# Designing a minibinder against a charged helical surface of a TetR regulator

A surface crowded with charged side chains is difficult to bind, because a partner must compensate for the water it displaces while finding few hydrophobic groups to bury. The site studied here, on a TetR-family transcriptional regulator from Actinomycetes, combined a glutamate-rich helix with a second helix bearing arginine, histidine and glutamine. All structures and binding effects were computed, and experiments would be needed to confirm them.

Target sequence: MVDDAQDPDTPQARGGAAATIPTTPPGAGRRPLDRRRVLGAAVSFIDEHGIEALTMRRLGNHLGVEGMALYRHVSSREGLLDGVVETVVDELYGDPDVFLEPRHGWQDYLQRLAHGVRRLALAHPAVFPLVATRPPAAPWVRPPLRSLRWLESFLDALTGSGFSDGAAVAAYRAYTGFLLGHLLLEVSARGVPISSHDEEADAASPPAGALDGYPHVRRLEPLLSEDESAAEFEEALEELLERLERILRESRRG

Starting 94-residue binder: MDLLEFLDDAIDSSSEEQRKVLEAFKALYKRIKENKDSLEDIVEEFEQYPDMSDKTGYLYYRFYYWLQAFQNSKNKEKVRDFLMKRIQKWLDRR

In silico complex, binder last:
Amino acid sequence: MVDDAQDPDTPQARGGAAATIPTTPPGAGRRPLDRRRVLGAAVSFIDEHGIEALTMRRLGNHLGVEGMALYRHVSSREGLLDGVVETVVDELYGDPDVFLEPRHGWQDYLQRLAHGVRRLALAHPAVFPLVATRPPAAPWVRPPLRSLRWLESFLDALTGSGFSDGAAVAAYRAYTGFLLGHLLLEVSARGVPISSHDEEADAASPPAGALDGYPHVRRLEPLLSEDESAAEFEEALEELLERLERILRESRRG
Amino acid sequence: MDLLEFLDDAIDSSSEEQRKVLEAFKALYKRIKENKDSLEDIVEEFEQYPDMSDKTGYLYYRFYYWLQAFQNSKNKEKVRDFLMKRIQKWLDRR
Repeated sequence: MVDDAQDPDTPQARGGAAATIPTTPPGAGRRPLDRRRVLGAAVSFIDEHGIEALTMRRLGNHLGVEGMALYRHVSSREGLLDGVVETVVDELYGDPDVFLEPRHGWQDYLQRLAHGVRRLALAHPAVFPLVATRPPAAPWVRPPLRSLRWLESFLDALTGSGFSDGAAVAAYRAYTGFLLGHLLLEVSARGVPISSHDEEADAASPPAGALDGYPHVRRLEPLLSEDESAAEFEEALEELLERLERILRESRRG
Repeated sequence: MDLLEFLDDAIDSSSEEQRKVLEAFKALYKRIKENKDSLEDIVEEFEQYPDMSDKTGYLYYRFYYWLQAFQNSKNKEKVRDFLMKRIQKWLDRR
């Protein structure tokens, strides 16, 4: 079977590149500058160079405009980052494997959504921590979520499948906590160094004696160093779906 | 023991109903290994069997993602054992 996951050209592992910031020619013969183009360029910039390299001047340079021109489309650097988060989260609407409604039941809906979010996190590993950690526009939602459209879709899918209101909220919290927590840790292990400091410090092996006070860490270090994130995601997702099924059965009795 | 050998043994010792599902899993595994089908193709095939329950379709889709994790893991023995355990639990509870 071909592993193209309903998006045959989507890269599965997208790392940031450290090299040169691409320059964009002046805007003659290009689409007019608008908010969507600014945000798309910002996402691409962060993907290639990391969040710390992003300044309004550098983004303007990338777009072939002065940085001041960007403020007509975003209110501040913080507003730009909020828009970047929205843009990345909204890519799920274009994912052919993710449904807005449960076509084959609520477990299939949640599994497809989880894999869609994981593909998103791996495609934008430098942006994804912003998704997980930035203060939301709606801080009264727990845990905070950037897209009311996806929250509405989620609650509709679960309540339409027989979850009580309380059970659907509990499921949202458990599911989102797992998903954001697992993926945050996975992409942070793949974080993009902006500098070449890895050449100065060889962290492949700890210095002699560094683990002397930590005998369990020393013994288990080879296992702790293994990257089994994909398999661990699947195992944890399966266990979570089993938990949600118990919650559903209990809500139908109550 | 590799996953194909486990699936063949399970098929040989299973009921007719379990065998049909295990044969589908085996076929899915081969399609993934041969890089012949997209997930979209699998979904379209599933939608052509309207009498498949949500539970059966759910397991077919889950096995697709489990097999992808297996193919990408550096610790293939651990993932293989996980998959065999999950298939065995499904056989015992069906």

Each round was compared with the parent, the best design up to that point.

## Binder helix 4 and its neighbours

In round 1, G57Y improved predicted binding. The starting design had no reliable bound position, whereas the new Tyr57 hydrogen-bonded to target His104 and Arg112 and rested against His104 and Asp108. A ring with a polar tip probably supplied an anchor that glycine could not. This design became the parent.

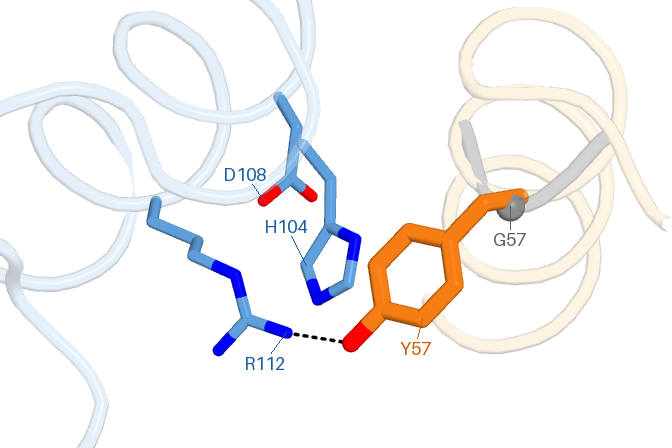
G57Y beside target His104, Asp108 and Arg112, with the old side chain gray, the new one orange and target residues blue. Dashes in these pictures mark polar contacts in a single prediction; the description keeps to bonds found in a majority of the models.

Round 2 combined Y61T, N72E, S73T and K78R, and was expected to give a stronger binder. Tyr61 had only grazed the target, but the shorter Thr61 hydrogen-bonded to its Asp108 and Gln111. Glu72 and Arg78 formed new salt bridges with target Arg118 and Glu235, respectively. Thr73 preserved the serine's hydrogen bond to target Glu228, although the backbone of binder Asn75 lost its own. Better polar pairing plausibly helped, but no single substitution could be credited. All were carried forward.

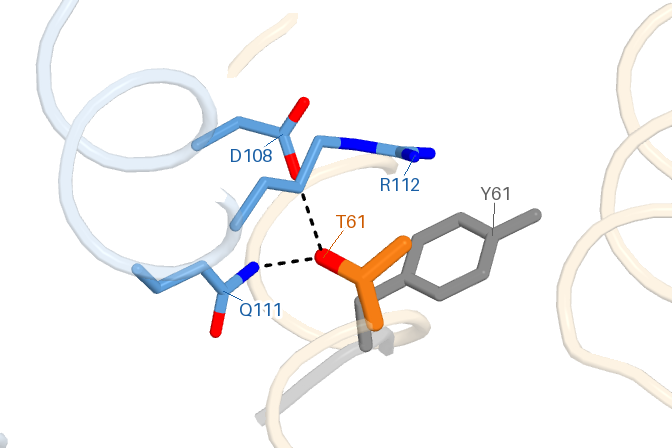
Y61T with target Asp108, Gln111 and Arg112.

With R62S in round 3, predicted binding improved. Arg62 had lain against target Gln111, bonded to the Glu234 backbone and formed salt bridges with Glu234 and Glu238, while Ser62 merely brushed Gln111. The lost contacts did not explain the gain, but a long side chain may have crowded this position. The serine was retained.

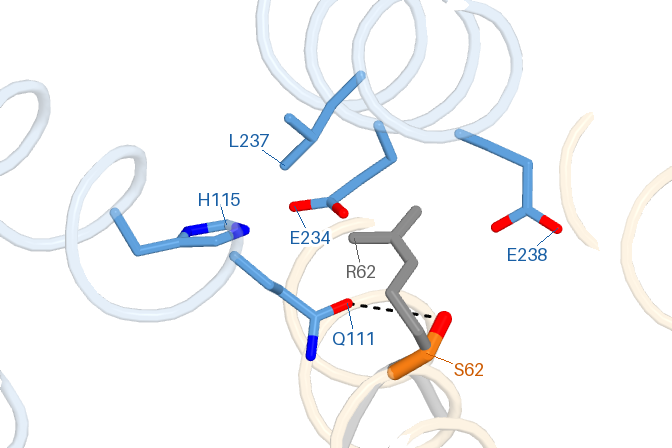
R62S near target Gln111, His115, Glu234, Leu237 and Glu238.

## The edge of the interface and beyond

R80K, in round 4, left predicted binding essentially unchanged. Neither side chain made a lasting target contact from this position in helix 5, and the charge was conserved. A salt bridge appeared between binder Glu40 and target Arg112 without evident benefit, and the parent was kept.

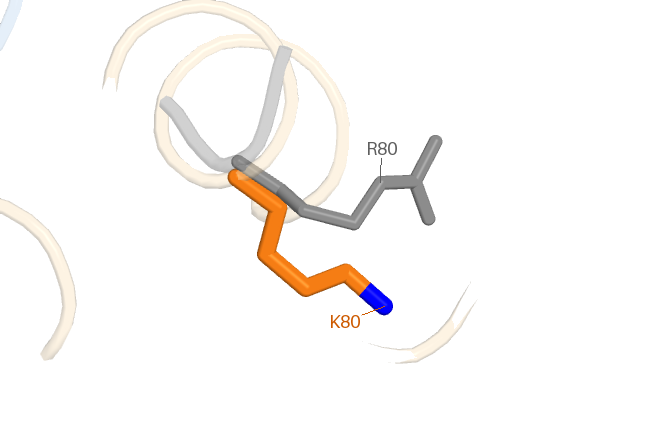
R80K, with no target residue near enough to show.

Round 5 introduced K20P and improved predicted binding. Neither residue at this helix 2 position engaged the target. Elsewhere, binder Arg78 paired with target Glu228 and Phe82 settled against Glu234. Binder Glu40 no longer sat close to the like-charged target Asp97, and Trp66 left Glu234 and Glu235. Proline restricts the backbone and may have subtly repositioned the helices. This variant became the parent.

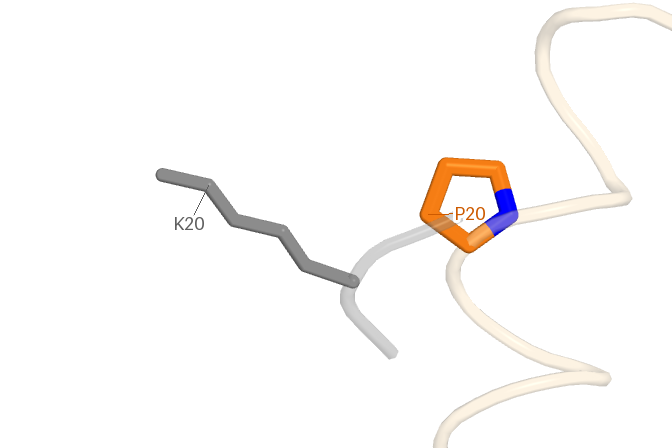
K20P, with the old binder overlaid on the new pose and no target residue nearby.

In round 6, N75D was expected to give a weaker binder. Both versions of this loop residue only skimmed target Glu228, but aspartate brought a negative charge toward it, suggesting repulsion. The packing of binder Arg78 on Glu228 and of Phe82 on Glu234 also disappeared. The substitution was dropped.

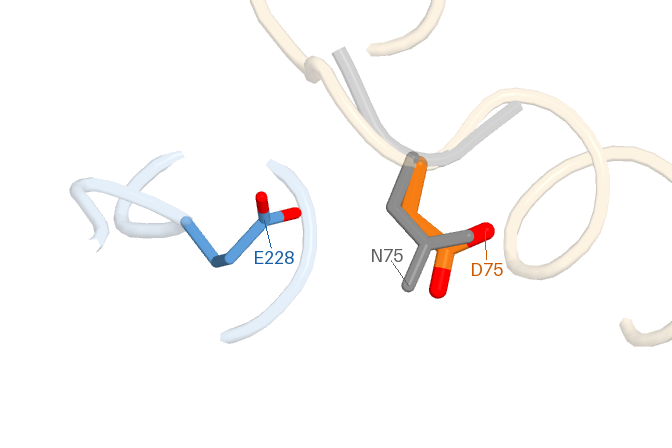
N75D beside target Glu228.

## Around target Asp97, His104 and Arg112

Y57N sharply reduced predicted binding in round 7. In the parent, Tyr57 now simply packed against target His104. Asparagine did likewise, but binder Thr61 lost its hydrogen bond to target Gln111. The small amide probably could not replace the ring's broad surface, and tyrosine stayed.

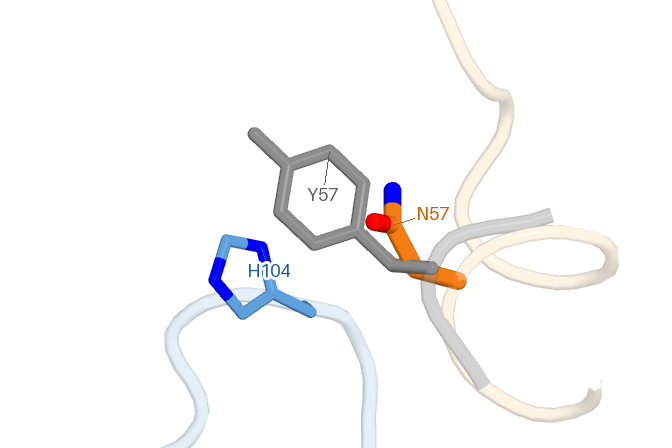
Y57N against target His104.

The L39Y variant of round 8 was expected to be a much weaker binder. Leu39, in helix 3, had contacted target Asp97 and Arg112, whereas tyrosine touched only Asp97. Leucine may have fitted against the hydrocarbon portion of the arginine in a way the larger, rigid ring could not. The parent was retained.

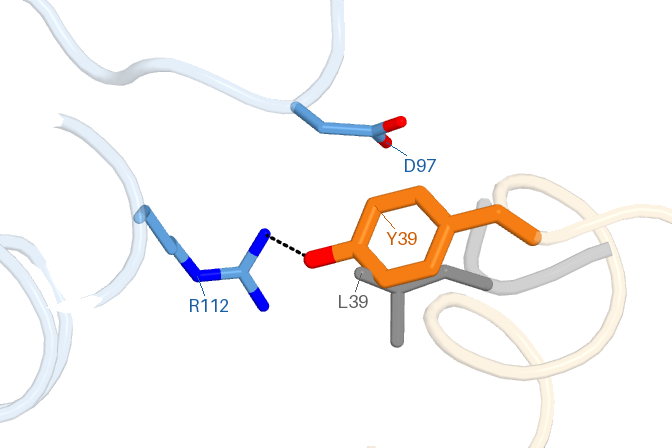
L39Y near target Asp97 and Arg112, with the old binder overlaid on the new pose.

## Across both target helices

Round 9 combined L39I, Y58I, R78K and F82L, and predicted binding was greatly reduced. Ile39 lost target Arg112, while Ile58 gained Asp108 but no longer reached Leu241. Lys78 exchanged salt bridges with target Glu228 and Glu235 for one with Glu226. Phe82 had spanned target Glu234, Glu235 and Glu238, yet leucine only grazed Ala231. Smaller replacements for the rings probably covered the surface less well, although the individual effects were not separable. None was kept.

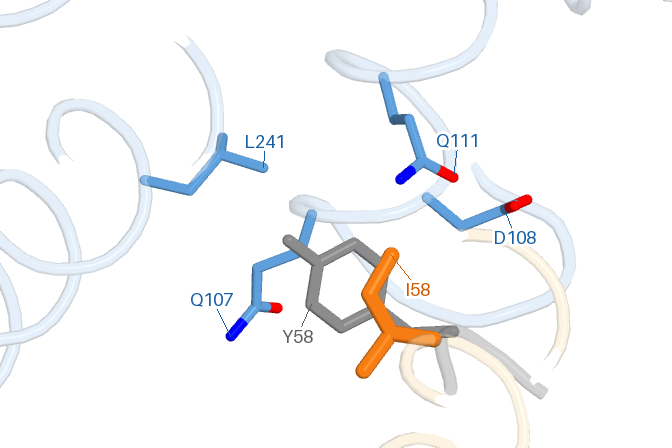
Y58I among target Gln107, Asp108, Gln111 and Leu241.

In round 10, L39I, Y65H, E72K and F82A together were expected to yield a far weaker binder. His65 kept the tyrosine's contacts with target Gln111 and His115 and added Glu234, but Ile39 again missed Arg112. The charge reversal at binder position 72 abolished the salt bridge to target Arg118, and Ala82 made no lasting contact. Any of these losses could have contributed, and the set was discarded.

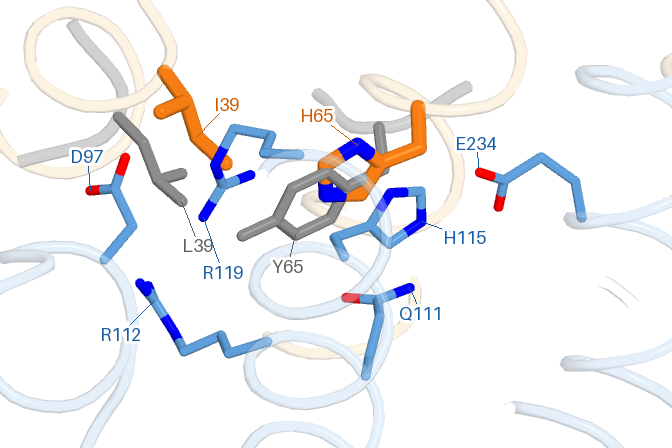
Y65H and L39I with target Asp97, Gln111, Arg112, His115, Arg119 and Glu234.

Predicted binding was reduced by L39M in round 11. Methionine kept target Asp97 but lost Arg112, and binder Lys55 came close to the like-charged target Arg249. Hydrophobicity alone therefore seemed insufficient, though methionine's flexibility may explain why it cost less than tyrosine. Leucine remained.

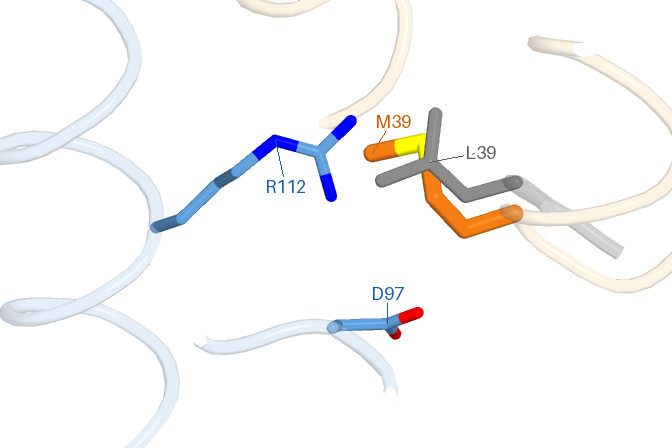
L39M near target Asp97 and Arg112.

## The binder scaffold and the glutamate-rich helix

L7I, tested in round 12, reduced predicted binding and was not adopted. Neither residue made steady contact with the target from helix 1. Binder Phe82 lost target Glu234, and Glu40 moved near Asp97. The cause was unclear, but isoleucine, branched close to the backbone, may have disturbed the helical bundle.

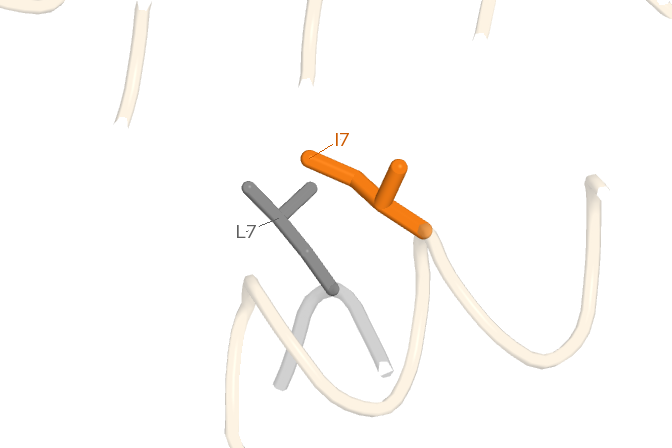
L7I, with the old binder overlaid on the new pose and no target residue in range.

Round 13 brought together N35G, A69I, F82Q and R93K, and was expected to give a weaker binder. Position 35 stayed away from the target, while Ile69 added target Ala231 to the alanine's contacts with Ala230 and Glu234. Gln82 hydrogen-bonded to target Glu235 but gave up the ring's packing on Glu234 and Glu238, and Lys93 lost the salt bridge to Glu242. The losses apparently outweighed the gains, with no single cause isolated. The parent stood.

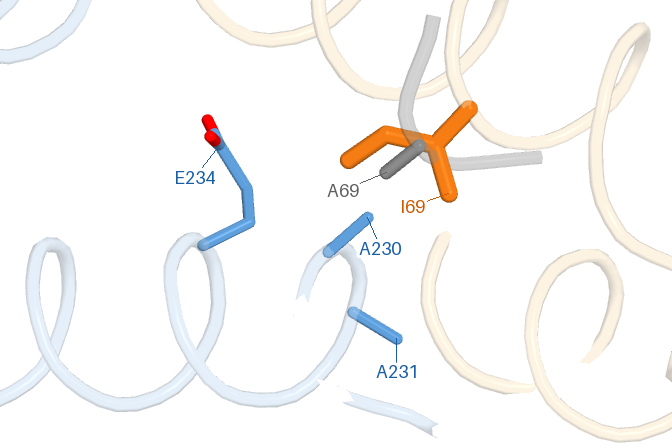
A69I beside target Ala230, Ala231 and Glu234.

## The centre and flank of the site

With S62H in round 14, predicted binding was strongly reduced. Ser62 now hydrogen-bonded to target Gln111. Histidine kept that bond and also bonded to and packed against Glu238, but binder Phe82 lost Glu234. As with arginine, extra contacts did not help, which suggested that this position had little room. Serine was kept.

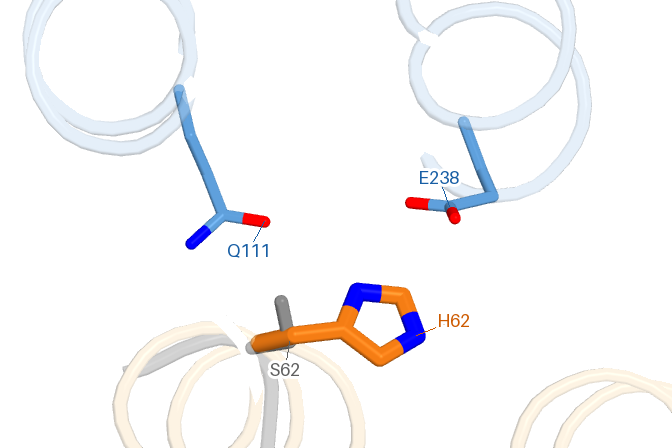
S62H with target Gln111 and Glu238.

In round 15, L39D greatly reduced predicted binding and was not carried forward. Aspartate lost both target Asp97 and Arg112, and the hydrogen bond from binder Thr61 to target Gln111 disappeared. The short carboxylate offered little packing surface and may have been repelled by Asp97.

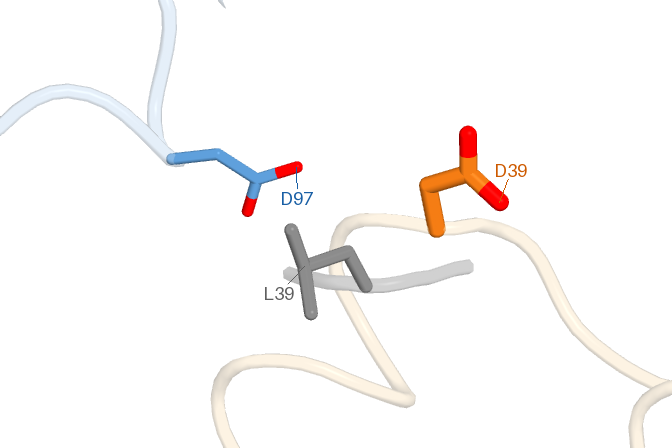
L39D near target Asp97, with the old binder overlaid on the new pose.

## What the target wants from a binder

The best design came from round 5 and carried K20P, G57Y, Y61T, R62S, N72E, S73T and K78R. It had a confidently modelled interface and was expected to be a far stronger binder than the start.

Final sequence: MDLLEFLDDAIDSSSEEQRPVLEAFKALYKRIKENKDSLEDIVEEFEQYPDMSDKTYYLYTSFYYWLQAFQETKNKERVRDFLMKRIQKWLDRR

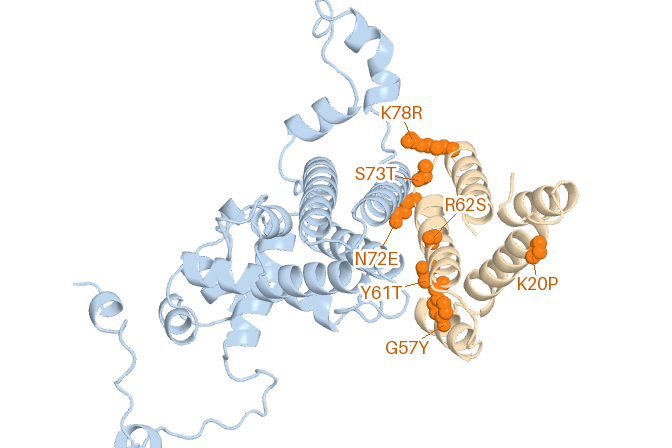
The final complex, with the target pale blue, the binder pale orange and side chains that differ from the start shown as orange spheres.

The predictions favored an interface carried by binder helices 4 and 5, supported by helix 3. Single substitutions gave the clearest preferences: an aromatic Tyr57 against target His104, a small Ser62 beside Gln111, and Leu39 against Asp97 and Arg112. Pro20 appeared to help indirectly.

Combined substitutions suggested keeping the rings of Tyr58 near target Leu241 and Phe82 along the glutamate-rich helix, with a short hydroxyl side chain, Thr61, at Asp108 and Gln111. The modelled charges were complementary, with binder Glu72 facing target Arg118, and Lys55, Arg78, Arg86, Lys89 and Arg93 facing target glutamates.

The predictions argued against bulk at binder position 62, a small residue at 57, negative charge at 75 and every tested replacement of Leu39. Overall, they favored side chains whose size and shape fitted the site over those that simply added polar contacts.